# Reshaping a nanobody against a Rhodococcus acyl carrier protein

Target, acyl carrier protein from Rhodococcus: MSSNIDSPSAPSLDAVCTVIAQAVRSPGAEPTVVGADTELLLTGLLDSLTVVKIVAELERLVGGELPQSLAVARNFRTPASLHAALTRELTESTR

Starting nanobody: QVKLEESGGGSVQAGGSLRLSCAASGHTYEIVLMGWFRQVPGKEREGVARILPEDSGTWYADSVRDRFTISQDNAKNTVYLQMNSLKLEDTAIYYCTLLQFGVRGGKGLSDVWGQGTQVTVSS

Predicted structure:
Amino acid sequence: MSSNIDSPSAPSLDAVCTVIAQAVRSPGAEPTVVGADTELLLTGLLDSLTVVKIVAELERLVGGELPQSLAVARNFRTPASLHAALTRELTESTR
Amino acid sequence: QVKLEESGGGSVQAGGSLRLSCAASGHTYEIVLMGWFRQVPGKEREGVARILPEDSGTWYADSVRDRFTISQDNAKNTVYLQMNSLKLEDTAIYYCTLLQFGVRGGKGLSDVWGQGTQVTVSS
């Protein structure tokens, strides 16, 4: 049997992009395109409100509290960087 | 807490230049982003320029691209906005902003705003 290295609790990159897109959407505004390489900090998509929404939804998806060490600039630069950081944290906790 | 002080505002003729400075002081955890917003009274605030201290990545609003340059000092606690080829529509109050993680031990961002500095461009 293969080991559970790809823990089901780790969200996919597509799921991370979706969470971010929902958190930054303004009602009635044109939808923001959020892809794996979208600059979240430089474009101003992340602020104090949107980060709270993103973290809360990711914690619901993984079924637990995410570590405070996740909260560094390099992890929140793009959806891809956030996804990689999440995968590292969740994979290491299962070992 | 961290405090932002802007300087360098003033009046200038169209086509002229100004340089804004913003110094962060006080106890600072990880600074994620520094930047500038501007606001014309009665209008919504708009972002002007942003810089990531860690790798010097920059962003500019389309209205100022190629005319404005954001930079930082070696200590990465002071940012500058070089404004060239100024236009009448650049007249606004310019606010320095800073984002940081972990101020209250949480996973959230906190934003800090300066008091603003007036830039007035006349014909």
């Amino acid at each position: 049997m293969s080991s559970n290295i790809d823990s089901p609790s780790a969200p996919s990159l597509d799921a991370v992009c979706t969470v971010i897109a929902q958190a930054v959407r303004s009602p009635g505004a044109e939808p923001t395109v959020v892809g794996a390489d979208t600059e979240l900090l430089l474009t101003g998509l992340l602020d104090s409100l949107t980060v709270v929404k993103i973290v809360a939804e990711l914690e619901r998806l993984v079924g637990g509290e995410l570590p405070q060490s996740l909260a560094v600039a390099r992890n929140f630069r793009t959806p891809a960087s956030l996804h990689a950081a999440l995968t590292r944290e969740l994979t290491e906790s299962t070992r | 807490q961290v405090k932002l002080e802007e300087s360098g505002g003033g009046s200038v003729q169209a086509g002229g230049s100004l340089r804004l400075s913003c110094a962060a002081s006080g106890h600072t955890y990880e600074i994620v982003l520094m930047g500038w917003f501007r606001q014309v009274p009665g209008k919504e605030r708009e972002g002007v320029a942003r810089i990531l201290p860690e790798d010097s990545g920059t962003w500019y609003a389309d209205s100022v691209r190629d005319r404005f340059t954001i930079s930082q000092d070696n200590a990465k606690n002071t940012v500058y906005l070089q404004m060239n080829s100024l236009k009448l529509e650049d007249t606004a109050i310019y606010y320095c902003t800073l984002l940081q993680f972990g101020v209250r031990g949480g996973k959230g961002l906190s934003d800090v705003w300066g008091q603003g500095t007036q830039v007035t461009v006349s014909s």

All structures here are predicted, and the outcomes are computed from their interfaces rather than measured.

## 1. E30I + T58Y

E30I + T58Y underperforms the starting nanobody in silico, so the parent sequence stays unchanged. In CDR1, E30 rests against target V72, whereas isoleucine finds no lasting partner. CDR2 position 58 only grazes target L42 with either side chain. The lost CDR1 contact may be the cost, although contacts also shift elsewhere.

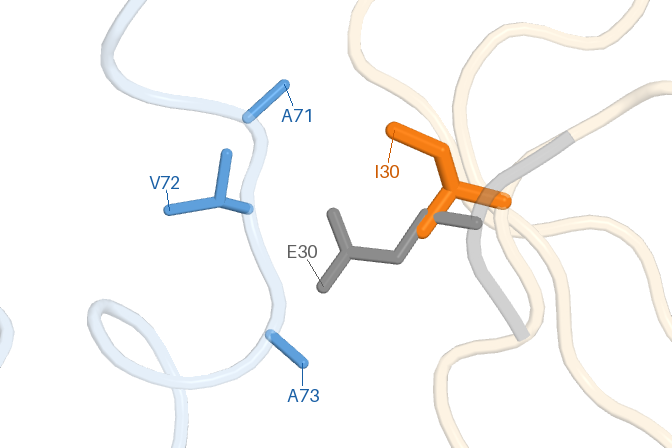
E30I near target A71, V72 and A73, with the old side chain gray, the new one orange and target residues blue. Here and below, any dashes link polar atoms that lie close in one sampled model; some don't hold up in repeat predictions, and the text doesn't count them.

## 2. L33N + K107F

L33N + K107F leaves the modelled interaction about level and is not kept. N33 adds a hydrogen bond to the backbone of target L41. In CDR3, F107 gives up lysine's salt bridge to target E59 and hydrogen bond to L66, but lies against target V55, L66, L70, A71 and F76. Added nonpolar contact may offset the lost polar bonds.

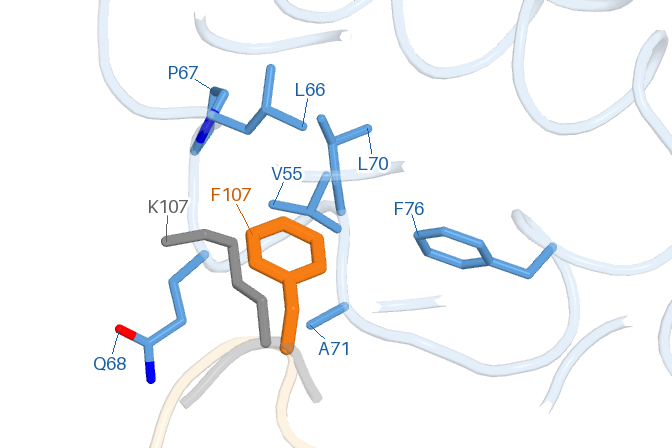
K107F among target V55, L66, L70, A71 and F76.

## 3. F101Y + D111N

F101Y + D111N is predicted to destabilize the complex severely. The parent's F101 sits against target A71, V72 and F76, while its D111 brushes target S48. The variant cannot be placed reliably, so its contacts are unknown. Tyrosine's hydroxyl may suit that nonpolar patch poorly, but the two changes cannot be separated.

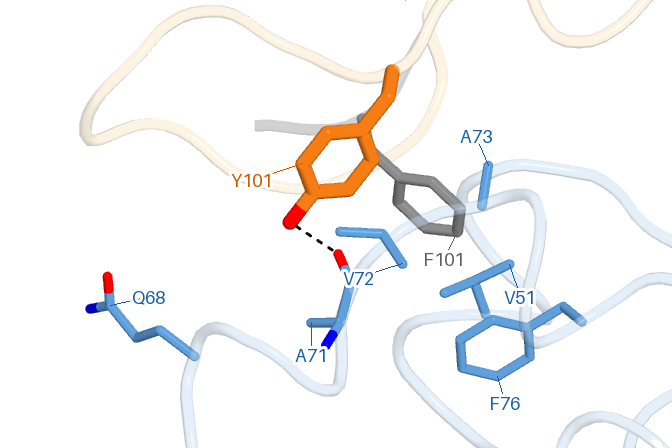
F101Y beside target A71, V72, A73 and F76.

## 4. L52P + L99P

With L52P + L99P, the modelled interaction gets much weaker, and no dependable binding arrangement emerges. Binder L52 had covered target L41 and L42, while binder L99 lightly met target L46. Proline shortens the side chain's reach and restricts the backbone, so it could distort either CDR2 or CDR3.

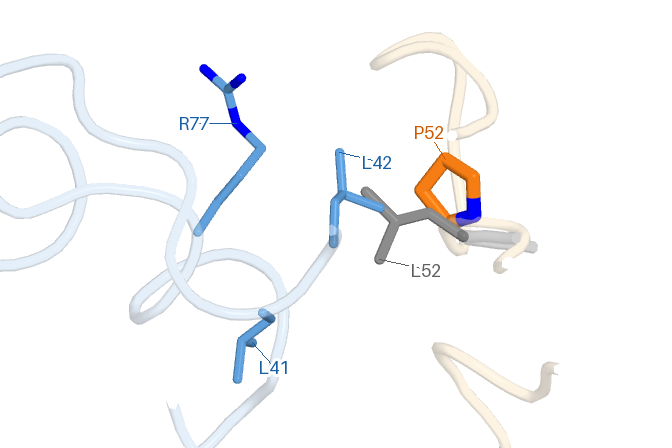
L52P near target L41, L42 and R77.

## 5. L52E + G57D

L52E + G57D underperforms badly in silico, leaving the nanobody's placement uncertain. Both CDR2 positions adjoin target L42 in the parent, and binder L52 also reaches target L41. Burying two carboxylates against leucines would strip away their water without supplying polar partners, a plausible reason for the loss.

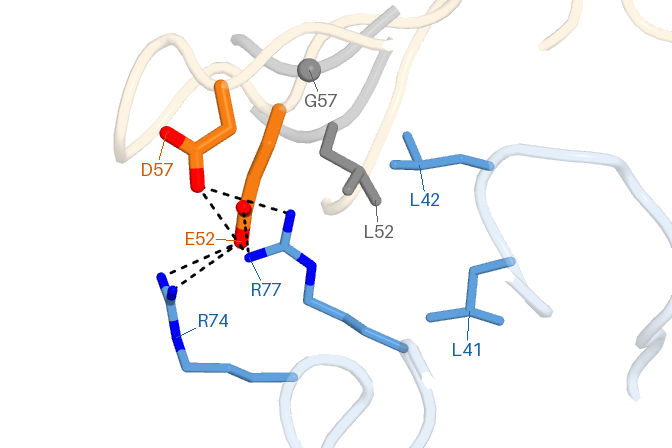
L52E + G57D with target L41, L42, R74 and R77.

## 6. G57S + G105R

G57S + G105R is predicted to stabilize the complex and becomes the parent sequence. Where glycine merely skimmed target L42, S57 forms a hydrogen bond to target R77. In CDR3, R105 trades glycine's backbone hydrogen bond with target Q68 for a salt bridge to target E65. Either new polar pairing could explain the gain.

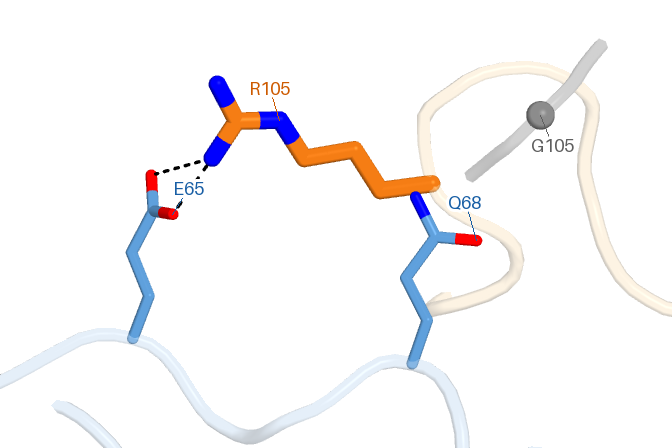
G105R beside target E65 and Q68.

## 7. R50G + L99T

The modelled interaction gets far weaker with R50G + L99T, and no trustworthy complex results. Binder R50 had lain against target L42 and donated hydrogen bonds to the backbone of target L42 and T43, which glycine has no side chain to reproduce. That loss seems likelier to matter than binder L99's faint contacts with target L46, D47 and S48.

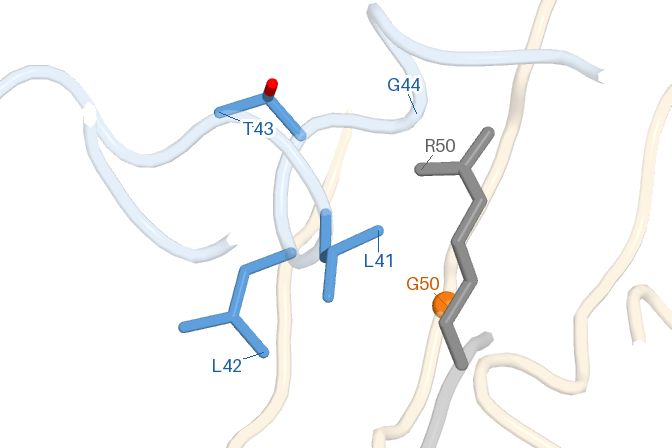
R50G near target L41, L42, T43 and G44.

## 8. K107I + S110E

K107I + S110E outperforms the parent sequence in silico, and both changes carry forward. Binder K107 had touched target V55 and paired with target E59 and E65. Isoleucine instead nestles among target V55, L66, L70, A71 and F76, while neighbouring G106 gains a backbone hydrogen bond to target Q68. Binder E110 holds no steady contact, so filling the hydrophobic patch is the likelier explanation.

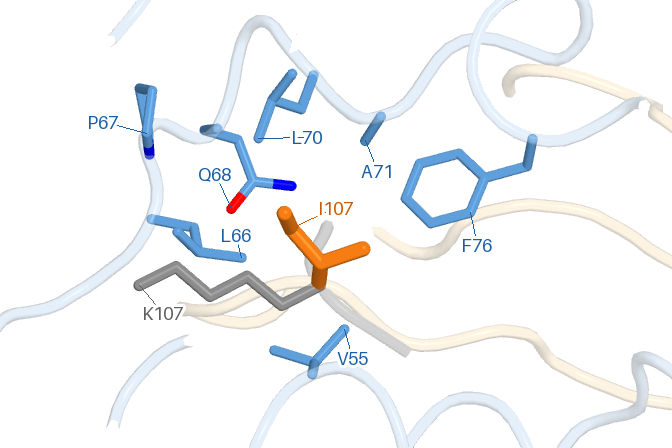
K107I among target V55, L66, L70, A71 and F76.

## 9. L33T + Q100R

L33T + Q100R makes little predicted difference, and the parent sequence stands. Binder T33 keeps leucine's contact with target L41 but loses L42, while position 100 engages the target with neither side chain. Elsewhere, binder E54 gains a salt bridge to target R74 and binder L52 leaves target L41. Such gains and losses may cancel.

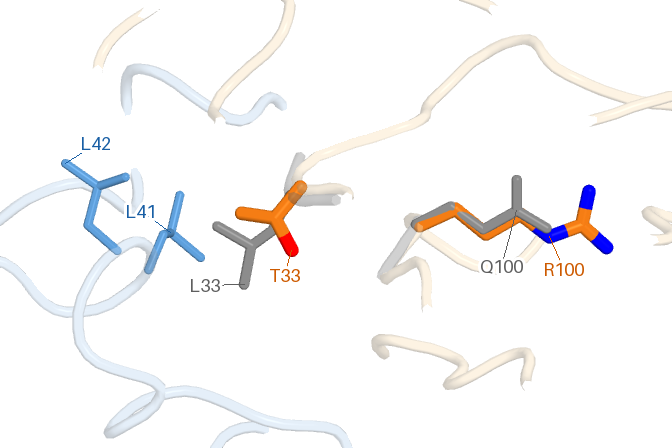
L33T + Q100R with target L41 and L42.

## 10. I51L + D55H + I107K

I51L + D55H + I107K is predicted to destabilize the complex greatly. The restored lysine keeps none of isoleucine's hydrophobic contacts, and binder G106 loses its bond to target Q68. In CDR2, H55 forfeits aspartate's salt bridge to target R77, while position 51 loses only a glancing contact with target L42. Both the vacated patch and the missing negative charge probably contribute.

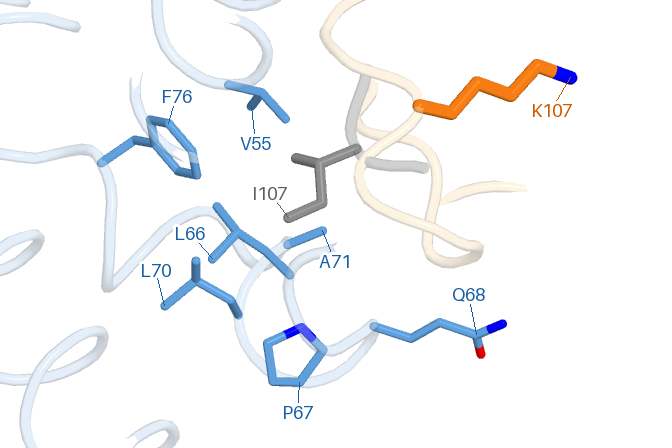
I107K beside target V55, L66, Q68, L70, A71 and F76.

## 11. L33Y + R50L + G108N

In silico, L33Y + R50L + G108N underperforms by a wide margin. Binder L50 still touches target L42 but cannot make arginine's hydrogen bonds to the target backbone. Binder Y33 retains only L41 of the two target leucines, and position 108 stays marginal to target V51. Nonpolar contact alone may be insufficient at position 50, though the accompanying changes cloud that reading.

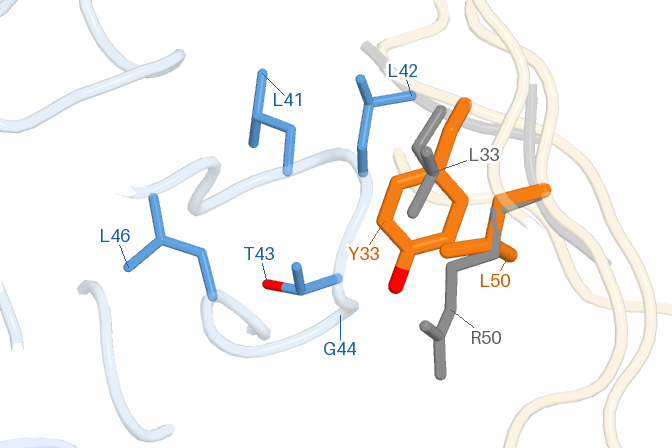
R50L + L33Y near target L41, L42, T43, G44 and L46.

## 12. S57F + T58W

S57F + T58W weakens the modelled interaction. Binder F57 leans on target R77 where serine had offered a hydrogen bond, and binder D55 loses its salt bridge to the same arginine. W58, like threonine, scarcely reaches target L42. The ring at position 57 seems to disrupt the polar network around target R77.

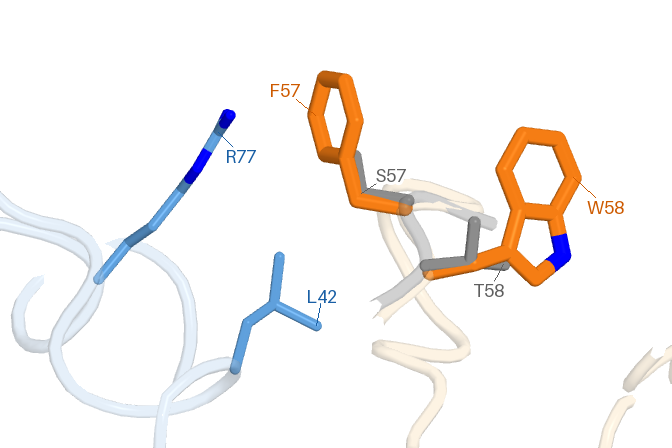
S57F + T58W beside target L42 and R77.

## 13. E30Y + V32Y + G106N

E30Y + V32Y + G106N is predicted to destabilize the complex sharply. Binder Y30 still meets target V72 but drops a hydrogen bond to the A73 backbone, and binder Y32 loses valine's contacts with target L41 and A73. In CDR3, N106 loses the backbone bond to target Q68, and I107 parts from target F76. Positions 32 and 106 may have little room for larger residues.

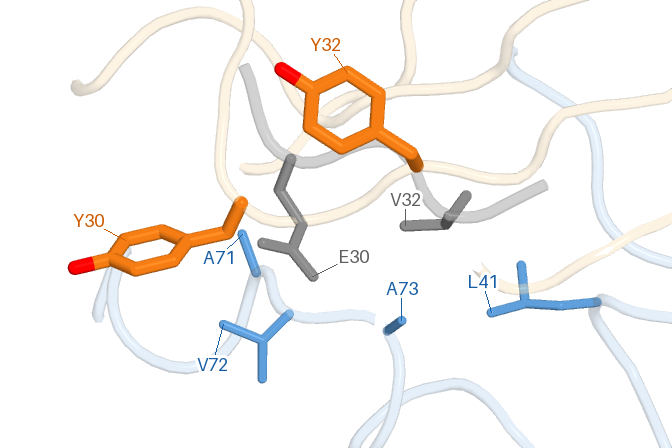
V32Y + E30Y near target L41, A71, V72 and A73.

## 14. L99V + F101S

L99V + F101S underperforms the parent sequence in silico. Binder S101 hydrogen-bonds to the backbone of target A73, but the ring's contacts with target A71, V72 and F76 disappear. V99 has no lasting partner, the nanobody shifts, and its I107 loses target V55. This suggests that phenylalanine helps seat CDR3.

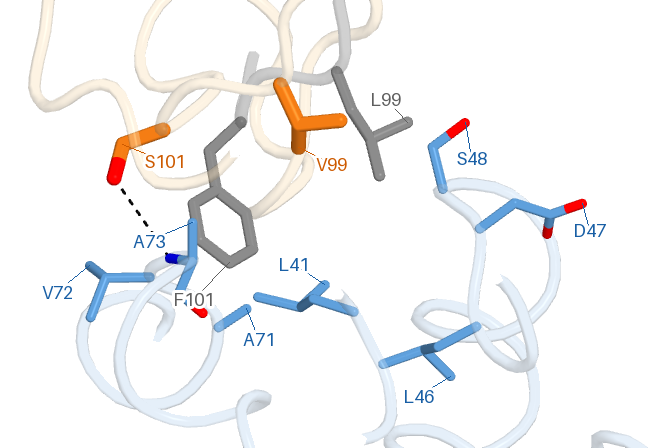
F101S + L99V with target L46, D47, S48, A71, V72 and A73.

## 15. L33T + G108R + D111R

With L33T + G108R + D111R, the modelled interaction gets stronger, making this the parent sequence. Binder R111 replaces a hydrogen bond to target S48 with a salt bridge to target D47, and the backbone of binder L109 now bonds to S48. R108 only skirts target V51 and V52.

As in variant 9, T33 touches just target L41, and binder E54 pairs with target R74. That variant was neutral, which points toward the CDR3 changes, perhaps the charge reversal facing target D47.

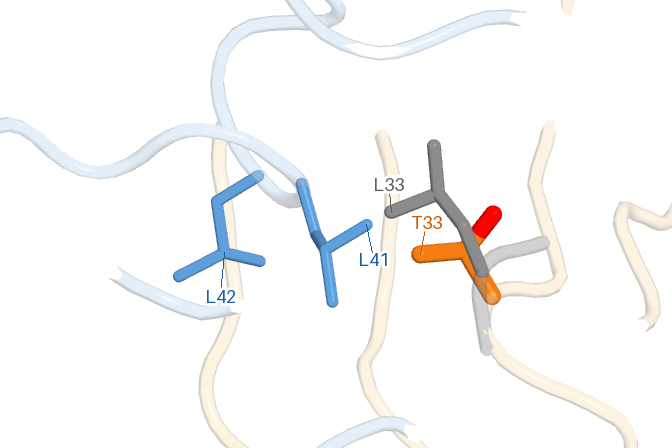
L33T beside target L41 and L42.

## 16. E54Q + F101H

E54Q + F101H underperforms heavily in silico and yields no credible binding geometry. Binder E54 had held target R74 through a salt bridge, close packing and a hydrogen bond to its backbone. Glutamine removes the charge, while histidine puts a more polar ring where F101 met target A71, V72 and F76. Either could be responsible.

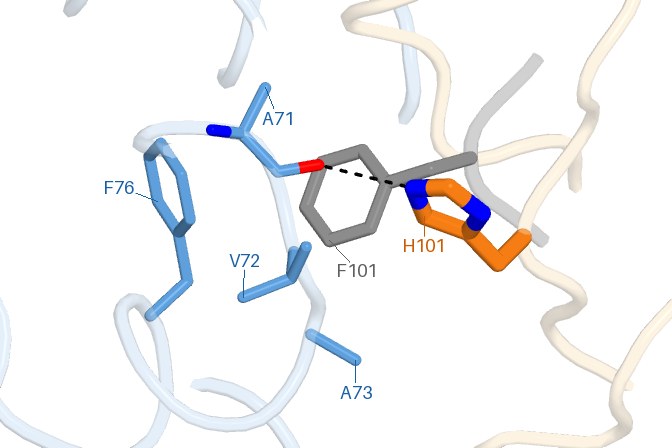
F101H near target A71, V72, A73 and F76.

## 17. P53T + V103T

Predicted stability is essentially unchanged by P53T + V103T, which is not adopted. Neither position steadily contacts the target before or after, although binder L52 regains target L41. Both sites appear to tolerate threonine.

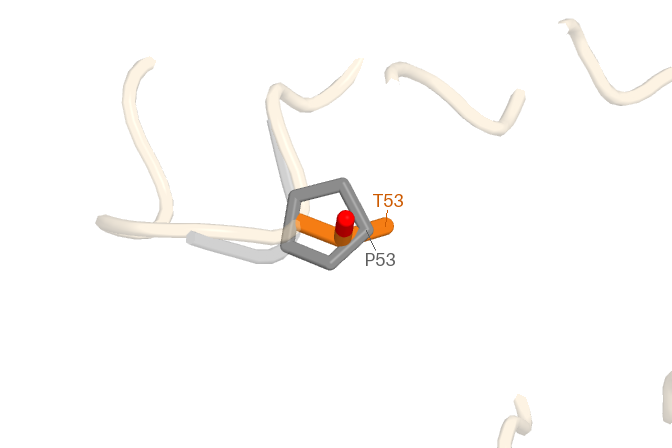
P53T, with no target residue close enough to draw.

## 18. W59Y + L109Q

W59Y + L109Q makes the modelled interaction much weaker. Binder Y59 preserves contact with target L42 and adds T43. Binder Q109 touches target S48 and V51, but loses leucine's contacts with target L46 and D47 and the backbone bond to S48. A polar amide at this partly hydrophobic site is the likelier cause, although binder T33 also loses target L41.

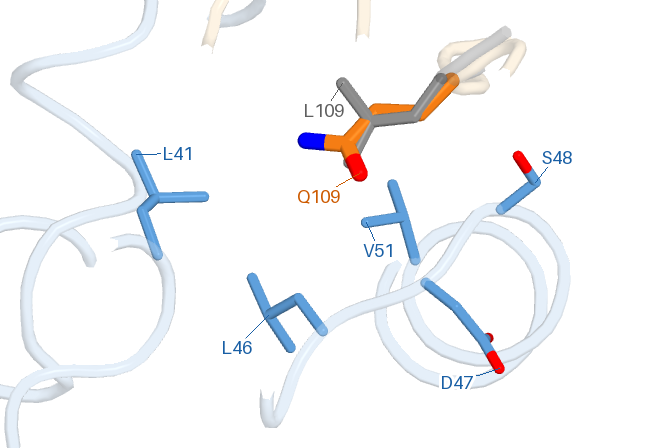
L109Q among target L41, L46, D47, S48 and V51.

## 19. S57T + G106I

S57T + G106I is predicted to destabilize the complex. Binder T57 remains against target L42 and R77 but lacks serine's hydrogen bond to the arginine. In CDR3, I106 loses the backbone bond to target Q68, and I107 again leaves target F76. Asparagine at 106 came with the same two losses, suggesting that this loop depends on glycine's flexibility.

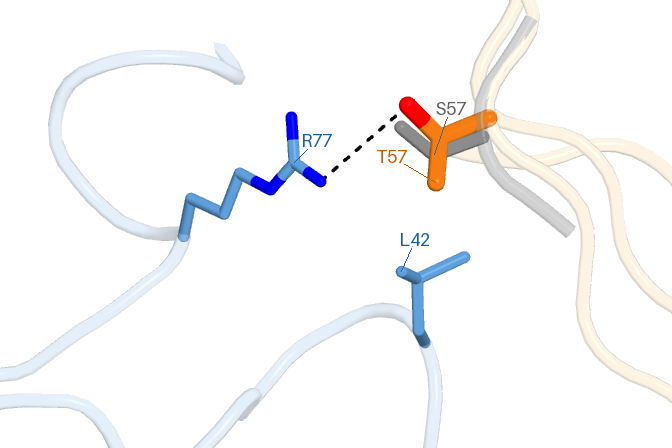
S57T beside target L42 and R77.

## The resulting design and what the target wants

The best design is variant 15, which far outperforms the starting nanobody in silico. It carries L33T + G57S + G105R + K107I + G108R + S110E + D111R.

Final sequence: QVKLEESGGGSVQAGGSLRLSCAASGHTYEIVTMGWFRQVPGKEREGVARILPEDSSTWYADSVRDRFTISQDNAKNTVYLQMNSLKLEDTAIYYCTLLQFGVRRGIRLERVWGQGTQVTVSS

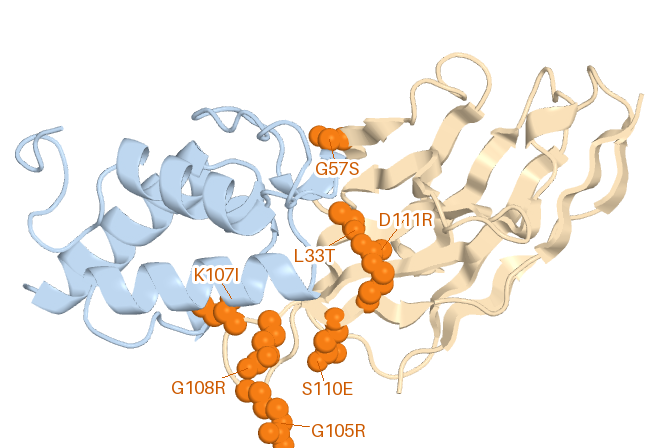
The final complex, with the target pale blue, the nanobody pale orange and side chains that differ from the start as orange spheres.

Because the changes came in groups, preferences at single positions remain inferences. The predictions favor a hydrophobic CDR3 face: F101 against target A71, V72 and F76, I107 in the patch around target V55, L66 and L70, and L109 against target L46 and V51. They also favor covering target L41 with compact binder V32 and T33, and target L42 with binder L52 and W59.

Around these patches, the predictions favor matched polar partners. Binder R50 bonds to the backbone of target L42 and T43. Acidic binder E54 and D55 face target R74 and R77, with the small hydroxyl side chain of binder S57 supporting the latter. Binder R111 complements target D47, and G106 offers its backbone to target Q68.

The predictions argue against proline or acid at binder position 52, polar replacements for F101 or L109, bulk at 32, 57 or 106, and removing the charged side chains at 50, 54 or 55.